Scientist: One arginine on the target, a bacterial methylated-DNA--protein-cysteine methyltransferase, sits among acidic and aromatic residues of this 63-residue minibinder.

The target is: MKYWEVYESKIGPLTIICDDEALLSIDFGRTEPEHATKKRTELMNRICVQVEEYLSGERRVFDLPLKPEGTEFQRKVWNALLTIPYGETKSYKDIAVQIENPKGCRAVGMANNRNPIPIIIPCHRVIGANGSMVGYGGGLDIKVKLLELEG

The starting binder, our first reference, is: MKMLPRDASAAELRAGILELHRRLYELTGDPKWARMAREFEQDDEDASSQYDYHEALWQEYQR

Here is the predicted structure of the unmutated complex.
């Protein structure tokens, strides 16, 4: 059973989607997932507290159960993103090497852009060496804000 | 068109990748797909890396 709720954050509304065990996704803006029930759960309260602390500069590490859905390759990329420390950045090439696919930068960029749990899985910490941008799910403004917060 | 298998040849993967960029550009009107196709044509990638890229493009096209 999936649940959803909107969190009014400092960077705008976030739609949080969970199941009973873990965070599944965060959407920028107000969305209404069709196959989920609007319900504020205890897990969502934990998520909102930690996101608020992060956005205020008081939290650098998240302690939340995550279950991002995707292909095996996407999950490899997202797991590698989770290893990038607060305040640091990596290139798409760095991530490609880390997952043992050193020629796979394009696919890494695509997976980074399809991160279902932005902010917490830190896709904003990956930057392009050559300026080739695949995009960022909440727009480049949000990526810049998060990097400035951490900088 | 269909998702290519992991054991597709490099030539099949390359052709499929270029076709997916064309279809995504046609579908969305977003010039990034044309730019990304040109960047892909400049690179030499092995078949394994091309498969992962093909899969990612396929998922974009199915959305």
């Amino acid at each position: 059973m999936k649940y959803w709720e909107v969190y009014e954050s400092k960077i705008g509304p976030l739609t949080i989607i969970c199941d009973d065990e873990a965070l599944l996704s965060i959407d920028f803006g107000r969305t209404e997932p069709e196959h989920a029930t609007k319900k504020r759960t205890e897990l969502m309260n934990r998520i909102c507290v930690q996101v608020e602390e992060y956005l205020s500069g008081e939290r650098r590490v998240f302690d939340l159960p995550l279950k991002p859905e995707g292909t095996e390759f996407q999950r490899k990329v997202w797991n590698a993103l989770l290893t990038i420390p607060y305040g640091e950045t990596k290139s798409y090439k760095d991530i490609a090497v880390q997952i043992e696919n050193p020629k796979g930068c394009r696919a890494v960029g695509m997976a980074n852009n399809r991160n279902p749990i932005p902010i917490i899985i830190p896709c904003h910490r990956v930057i392009g060496a050559n300026g080739s941008m695949v995009g960022y799910g909440g727009g480049l403004d949000i990526k810049v804000k998060l990097l400035e917060l951490e900088g | 068109m269909k998702m290519l298998p992991r054991d597709a040849s490099a030539a099949e993967l390359r052709a499929g990748i270029l076709e997916l960029h064309r279809r995504l550009y046609e579908l969305t009107g977003d010039p990034k797909w044309a730019r990304m196709a040109r960047e892909f044509e400049q690179d030499d990638e092995d078949a394994s890396s091309q498969y992962d890229y093909h899969e990612a493009l396929w998922q974009e096209y199915q959305r």

Colleague: That is Arg106. Every residue we discuss from Thr71 upward belongs to the target, and lower numbers belong to the binder. All the structures and binding outcomes here are computed, not measured.

Scientist: Glu39 hydrogen-bonds to Ser132 and makes a backbone hydrogen bond with Arg106, while Asp43 forms a salt bridge to that arginine. What does E39R+D43Q do?

Colleague: The modelled interaction gets much weaker, and no reliable bound arrangement emerges. Removing two acids and adding a positive charge near Arg106 probably spoils the electrostatic match, though the mutations cannot be judged separately.

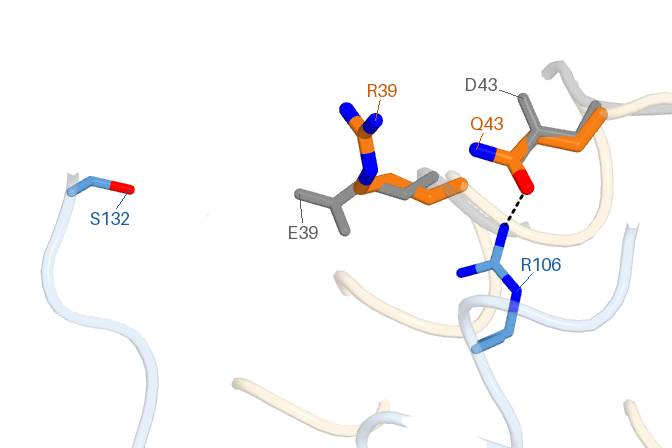
E39R+D43Q beside Arg106 and Ser132, with old side chains gray, new ones orange and target residues blue. In every panel, a dashed line is a polar contact in that particular model; the text follows the consensus of the predictions, so the two can differ.

Scientist: And E45L+D52Y? Glu45, in a loop, pairs with Arg106. Asp52, on helix 3, lies against Phe73 and hydrogen-bonds to Asn101.

Colleague: This mutant is expected to be a stronger binder and becomes the reference. Both polar links go: Leu45 only grazes Lys103, and Tyr52 rests on Phe73. Asp44 and Asp46 now engage Lys103, while Glu39 loses its Ser132 bond and Phe40 eases off Arg106. Aromatic packing or the loop's new contacts could explain the gain.

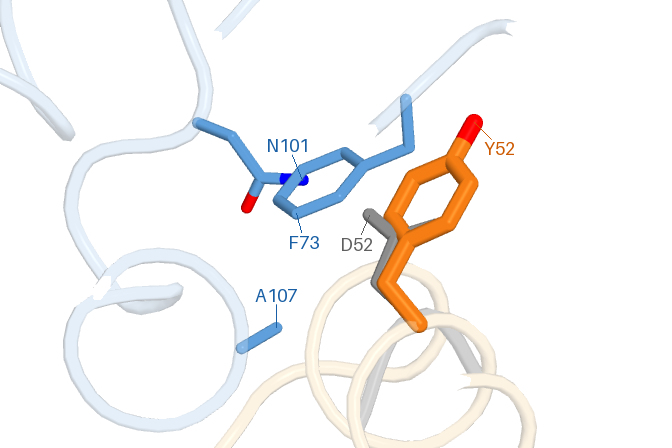
D52Y with Phe73, Asn101 and Ala107.

Scientist: What about D43I alone, replacing the loop acid that pairs with Arg106?

Colleague: It is expected to be a far weaker binder. Isoleucine hardly reaches Arg106. Tyr53 gains a hydrogen bond there, but Glu39's backbone bond and some loop contacts with Lys103 disappear. The salt bridge probably helps position the whole loop.

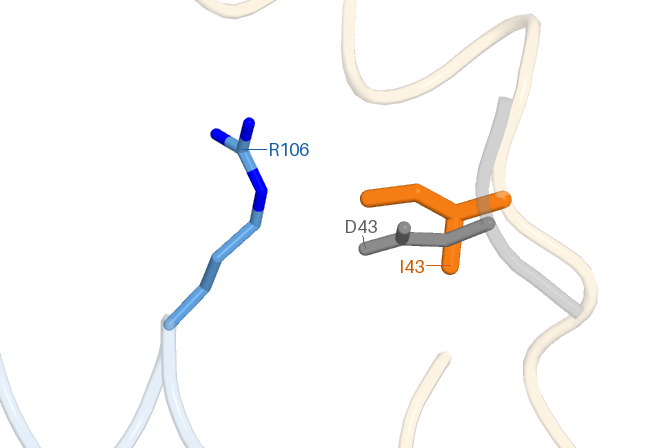
D43I beside Arg106.

Scientist: Phe40 now just brushes Arg106, and Tyr52 lies on Phe73. How does F40N+Y52F fare?

Colleague: The modelled interaction weakens sharply. Asn40 sits against Arg106 and Phe52 still meets Phe73, so the contacts do not explain it.

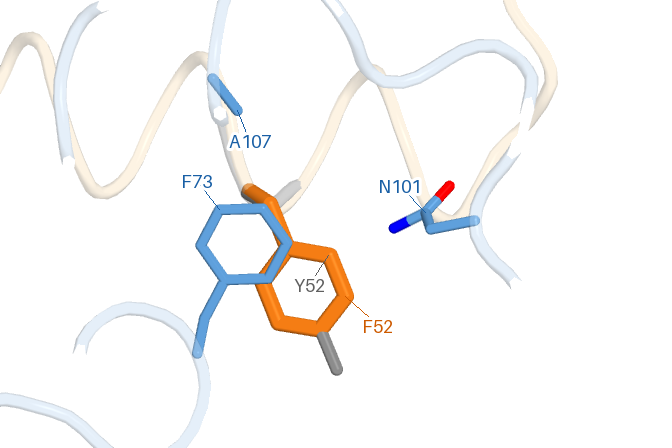
Y52F with Phe73, Asn101 and Ala107.

Scientist: Ser49 hydrogen-bonds to Asn101 and the backbone of Lys103 and Gly104. Tyr53 lies across Arg106 and Met110. What happens with S49E+Y53Q?

Colleague: A much weaker binder is expected, with no dependable placement on the target. Glutamate may be too large for the serine's niche, and glutamine lacks the ring's broad surface. Either could be responsible.

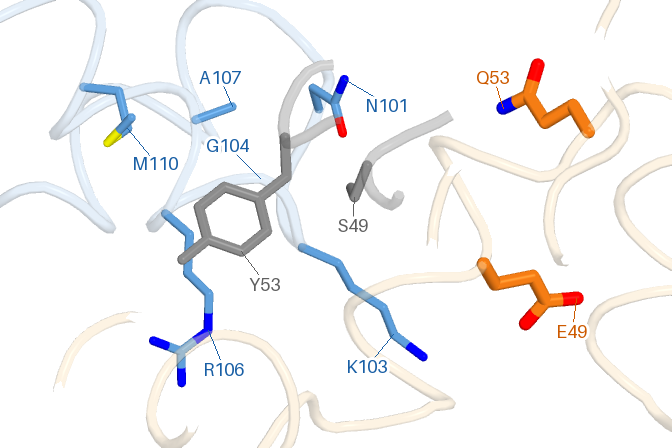
S49E+Y53Q laid onto the reference's pose, with Asn101, Lys103, Gly104, Arg106, Ala107 and Met110.

Scientist: Take Y52L+R63L. Tyr52 meets Phe73, and the terminal Arg63 lies against Arg114 despite their like charges.

Colleague: The modelled interaction gets far weaker. Each leucine keeps its predecessor's neighbour, but Ser49 loses its bonds to Asn101 and Gly104. Perhaps the pair shifts helix 3, outweighing any relief from repulsion.

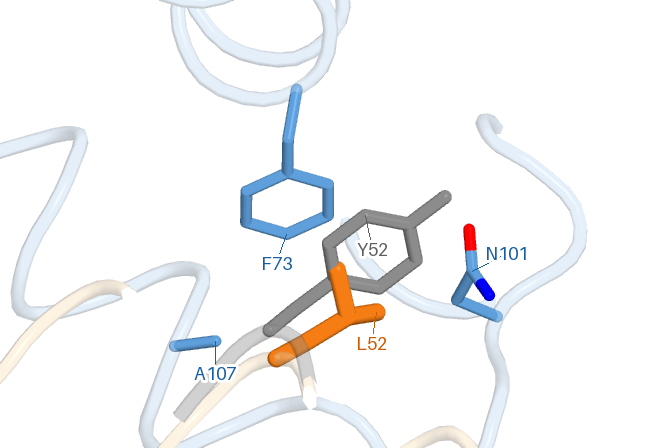
Y52L with Phe73, Asn101 and Ala107.

Scientist: Gln50, on helix 3, has no lasting contact with the target. What does Q50L do?

Colleague: The modelled interaction gets stronger, and this mutant becomes the reference. Leu50 makes no consistent contact either, so the interface offers no explanation. Leucine might stabilize the binder's helix.

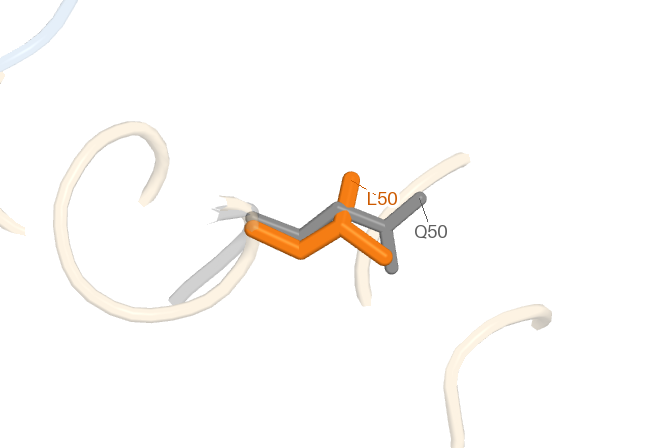
Q50L, with no target residue near enough to draw.

Scientist: How about Y52K+E60W? Tyr52 rests on Phe73, while Glu60 lies against Met110 and forms a salt bridge with Arg114.

Colleague: That mutant is expected to be a far weaker binder, and its position on the target is uncertain. Putting a charge beside Phe73 and removing Arg114's partner are both plausible costs.

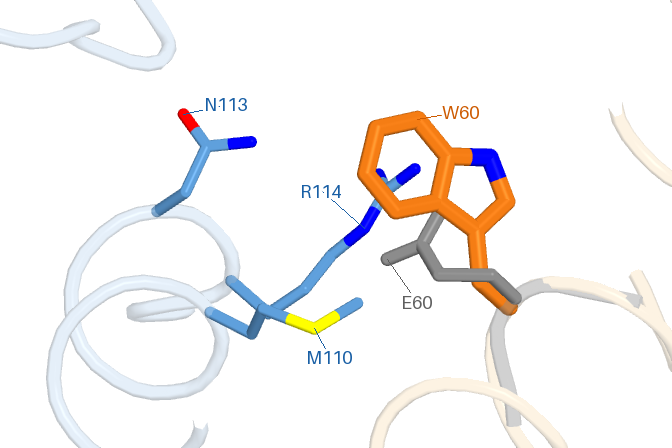
E60W in the mutant laid onto the reference's pose, with Met110, Asn113 and Arg114.

Scientist: Gln27, on helix 1, makes no regular target contact, and Gln59, on helix 3, leans on Thr71. What comes of L27Q+Q59I, where position 27 starts as an equally uninvolved leucine?

Colleague: A stronger binder is expected, so both mutations enter the reference. Ile59 only skims Thr71 and Gln74, and position 27 stays outside the interface. The contacts do not account for the gain, and neither mutation can claim it alone.

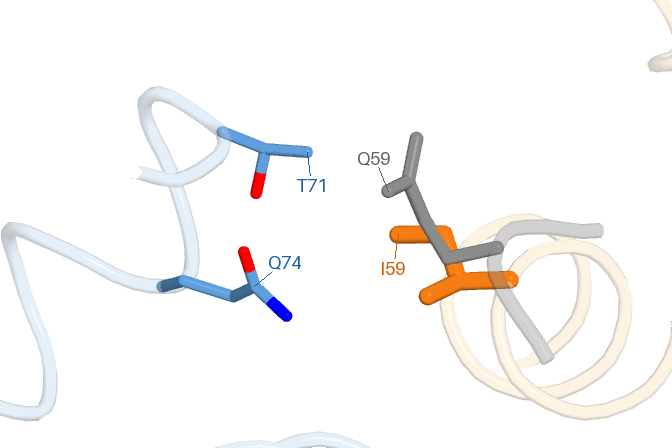
Q59I beside Thr71 and Gln74.

Scientist: Glu55, on helix 3, rests against Thr71. What about E55T?

Colleague: The modelled interaction becomes much weaker. Thr55 keeps no stable contact with the target. Its short, branched side chain probably lacks the reach, and it is also less suited to a helix.

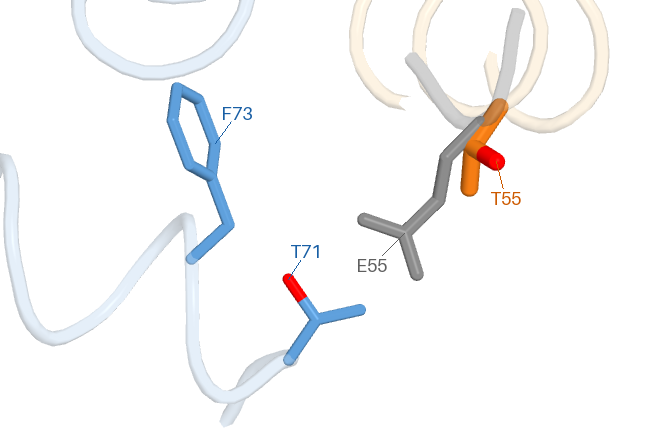
E55T with Thr71 and Phe73.

Scientist: In this reference Phe40 sits against Arg106, and Arg63 is still beside Arg114. And F40Q+R63D?

Colleague: The modelled interaction gets weaker. Yet Gln40 hydrogen-bonds to Arg106, Asp63 forms a salt bridge with Arg114, and Ile59 reaches Arg114 too. Losing the phenyl ring may cost more than these links repay, since exposed polar groups already have water as a partner.

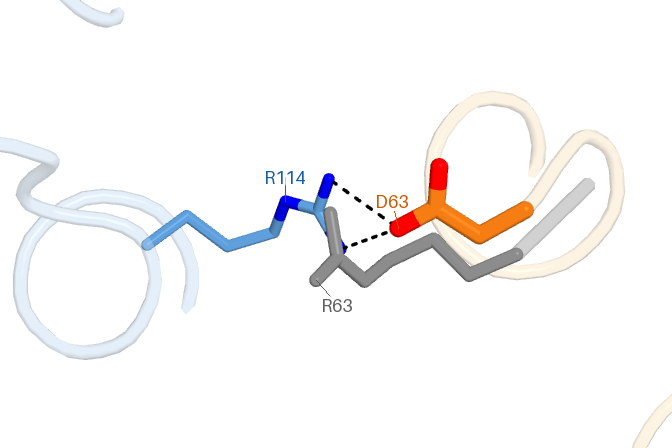
R63D beside Arg114.

Scientist: Ile59 lightly touches Thr71 and Gln74. What does I59V do?

Colleague: Predicted binding is essentially unchanged, and the reference keeps isoleucine. Valine makes the same glancing contacts, suggesting that the extra carbon contributes little.

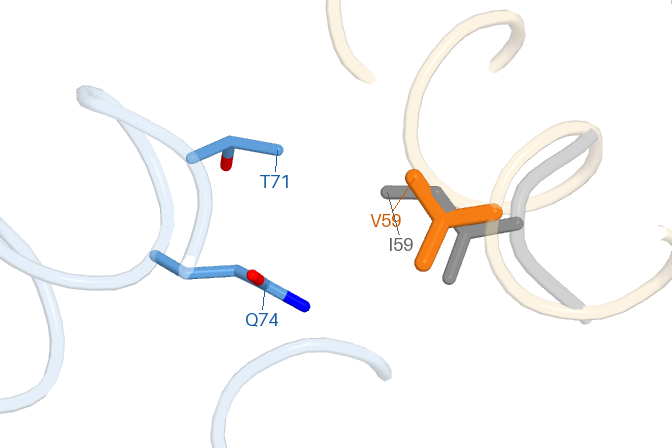
I59V beside Thr71 and Gln74.

Scientist: Consider M36E+S49T. Met36, on helix 2, grazes Arg106, and Ser49 bonds to the target loop from Asn101 to Gly104.

Colleague: This is expected to be a much weaker binder. Glu36 still only grazes Arg106. Thr49 lies against Lys103, as Leu45 now does, but makes none of serine's hydrogen bonds. Glu39's backbone bond and Asp46's contact also vanish. Threonine's added methyl may crowd the loop, although Glu36 could contribute.

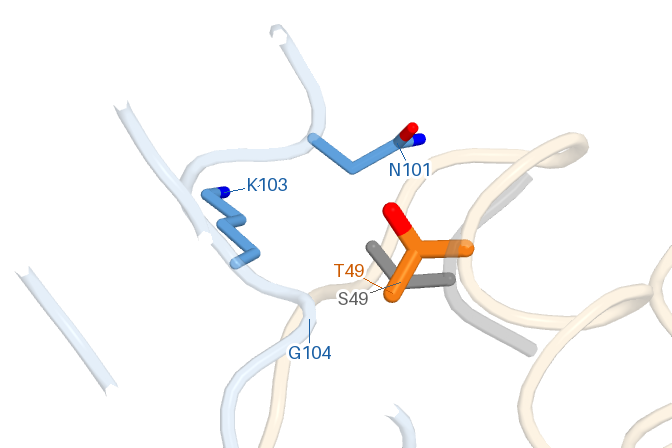
S49T with Asn101, Lys103 and Gly104.

Scientist: Ala56, midway along helix 3, touches Met110. How does A56E compare?

Colleague: The modelled interaction stays about the same, so alanine remains. Glu56 reaches Phe73, Gln74, Ala107, Met110 and Ala111 and hydrogen-bonds to Gln74, while Tyr53 picks up Ala107. The cost of partly burying a charge may cancel the added packing.

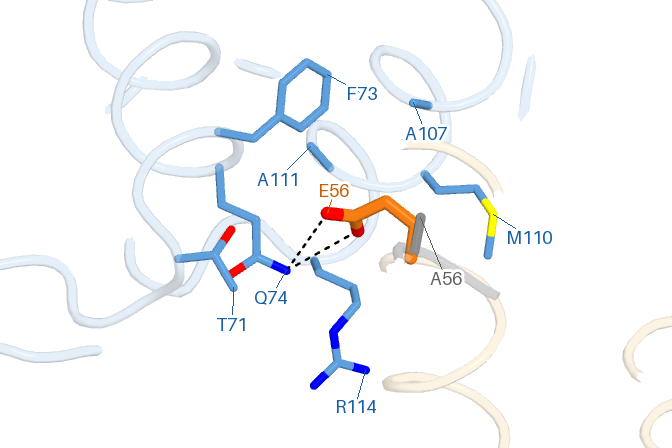
A56E with Thr71, Phe73, Gln74, Ala107, Met110, Ala111 and Arg114.

Scientist: What about E60W by itself, where Glu60 meets Met110 and pairs with Arg114?

Colleague: The modelled interaction gets far weaker. Tryptophan lies against Met110, Asn113 and Arg114, but that surface apparently cannot replace the salt bridge.

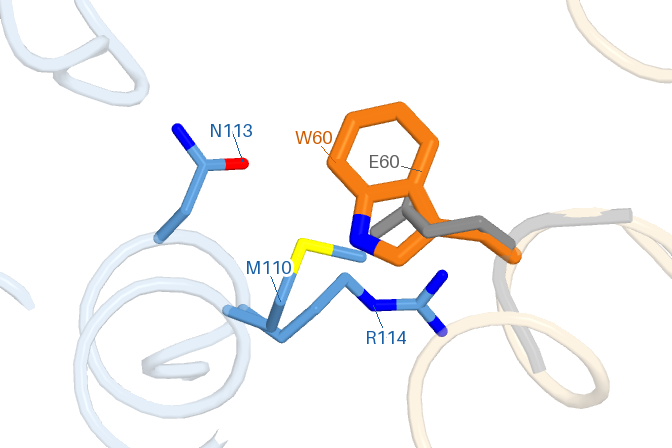
E60W with Met110, Asn113 and Arg114.

Scientist: Phe40 contacts Arg106, and Glu55 contacts Thr71. What happens with F40W+E55N?

Colleague: A far weaker binder is expected. Trp40 stays against Arg106 and Asp43 adds packing there, but Asn55 scarcely reaches Thr71, and Asp44 loses its backbone bond with Lys103. A shorter residue at 55 may again be costly, though tryptophan's bulk could also disturb the loop.

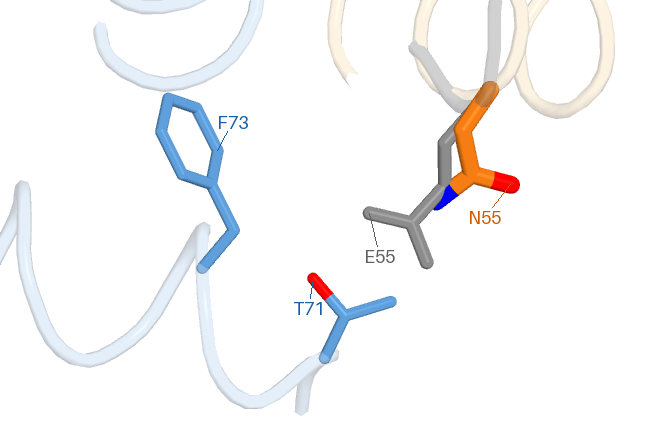
E55N with Thr71 and Phe73.

Scientist: Which design comes out best overall?

Colleague: The one carrying L27Q+E45L+Q50L+D52Y+Q59I. It is expected to be a much stronger binder than the start, and its interface is predicted with confidence.

Its sequence is: MKMLPRDASAAELRAGILELHRRLYEQTGDPKWARMAREFEQDDLDASSLYYYHEALWIEYQR

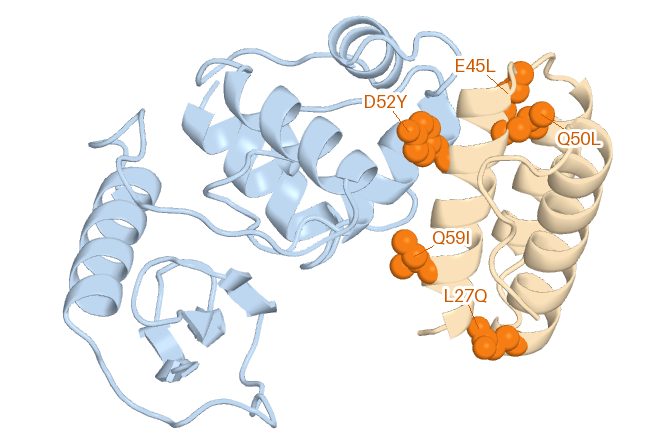
The final complex, with the target pale blue, the binder pale orange and side chains that differ from the start as orange spheres.

Scientist: So what does this target want from a binder?

Colleague: The predictions favor acids facing its arginines, Asp43 for Arg106 and Glu60 for Arg114, and the long Glu55 reaching Thr71. Single mutations support each of these. Paired mutations suggest, less directly, a small Ser49 bonding to the loop around Lys103, Tyr52 against Phe73, and Phe40 and Tyr53 around Arg106. Trp33, Ala56 and Leu57 help cover Met110, Glu39 bonds to Arg106, and Asp44 and Asp46 meet Lys103. Off the interface, leucine is favored at 50, and at its edge, 59 takes isoleucine or valine.

The predictions argue against swapping those salt bridges for hydrophobic bulk, shortening 55, and probably enlarging 49. Extra contacts alone, as with Glu56, do not ensure a stronger modelled interaction.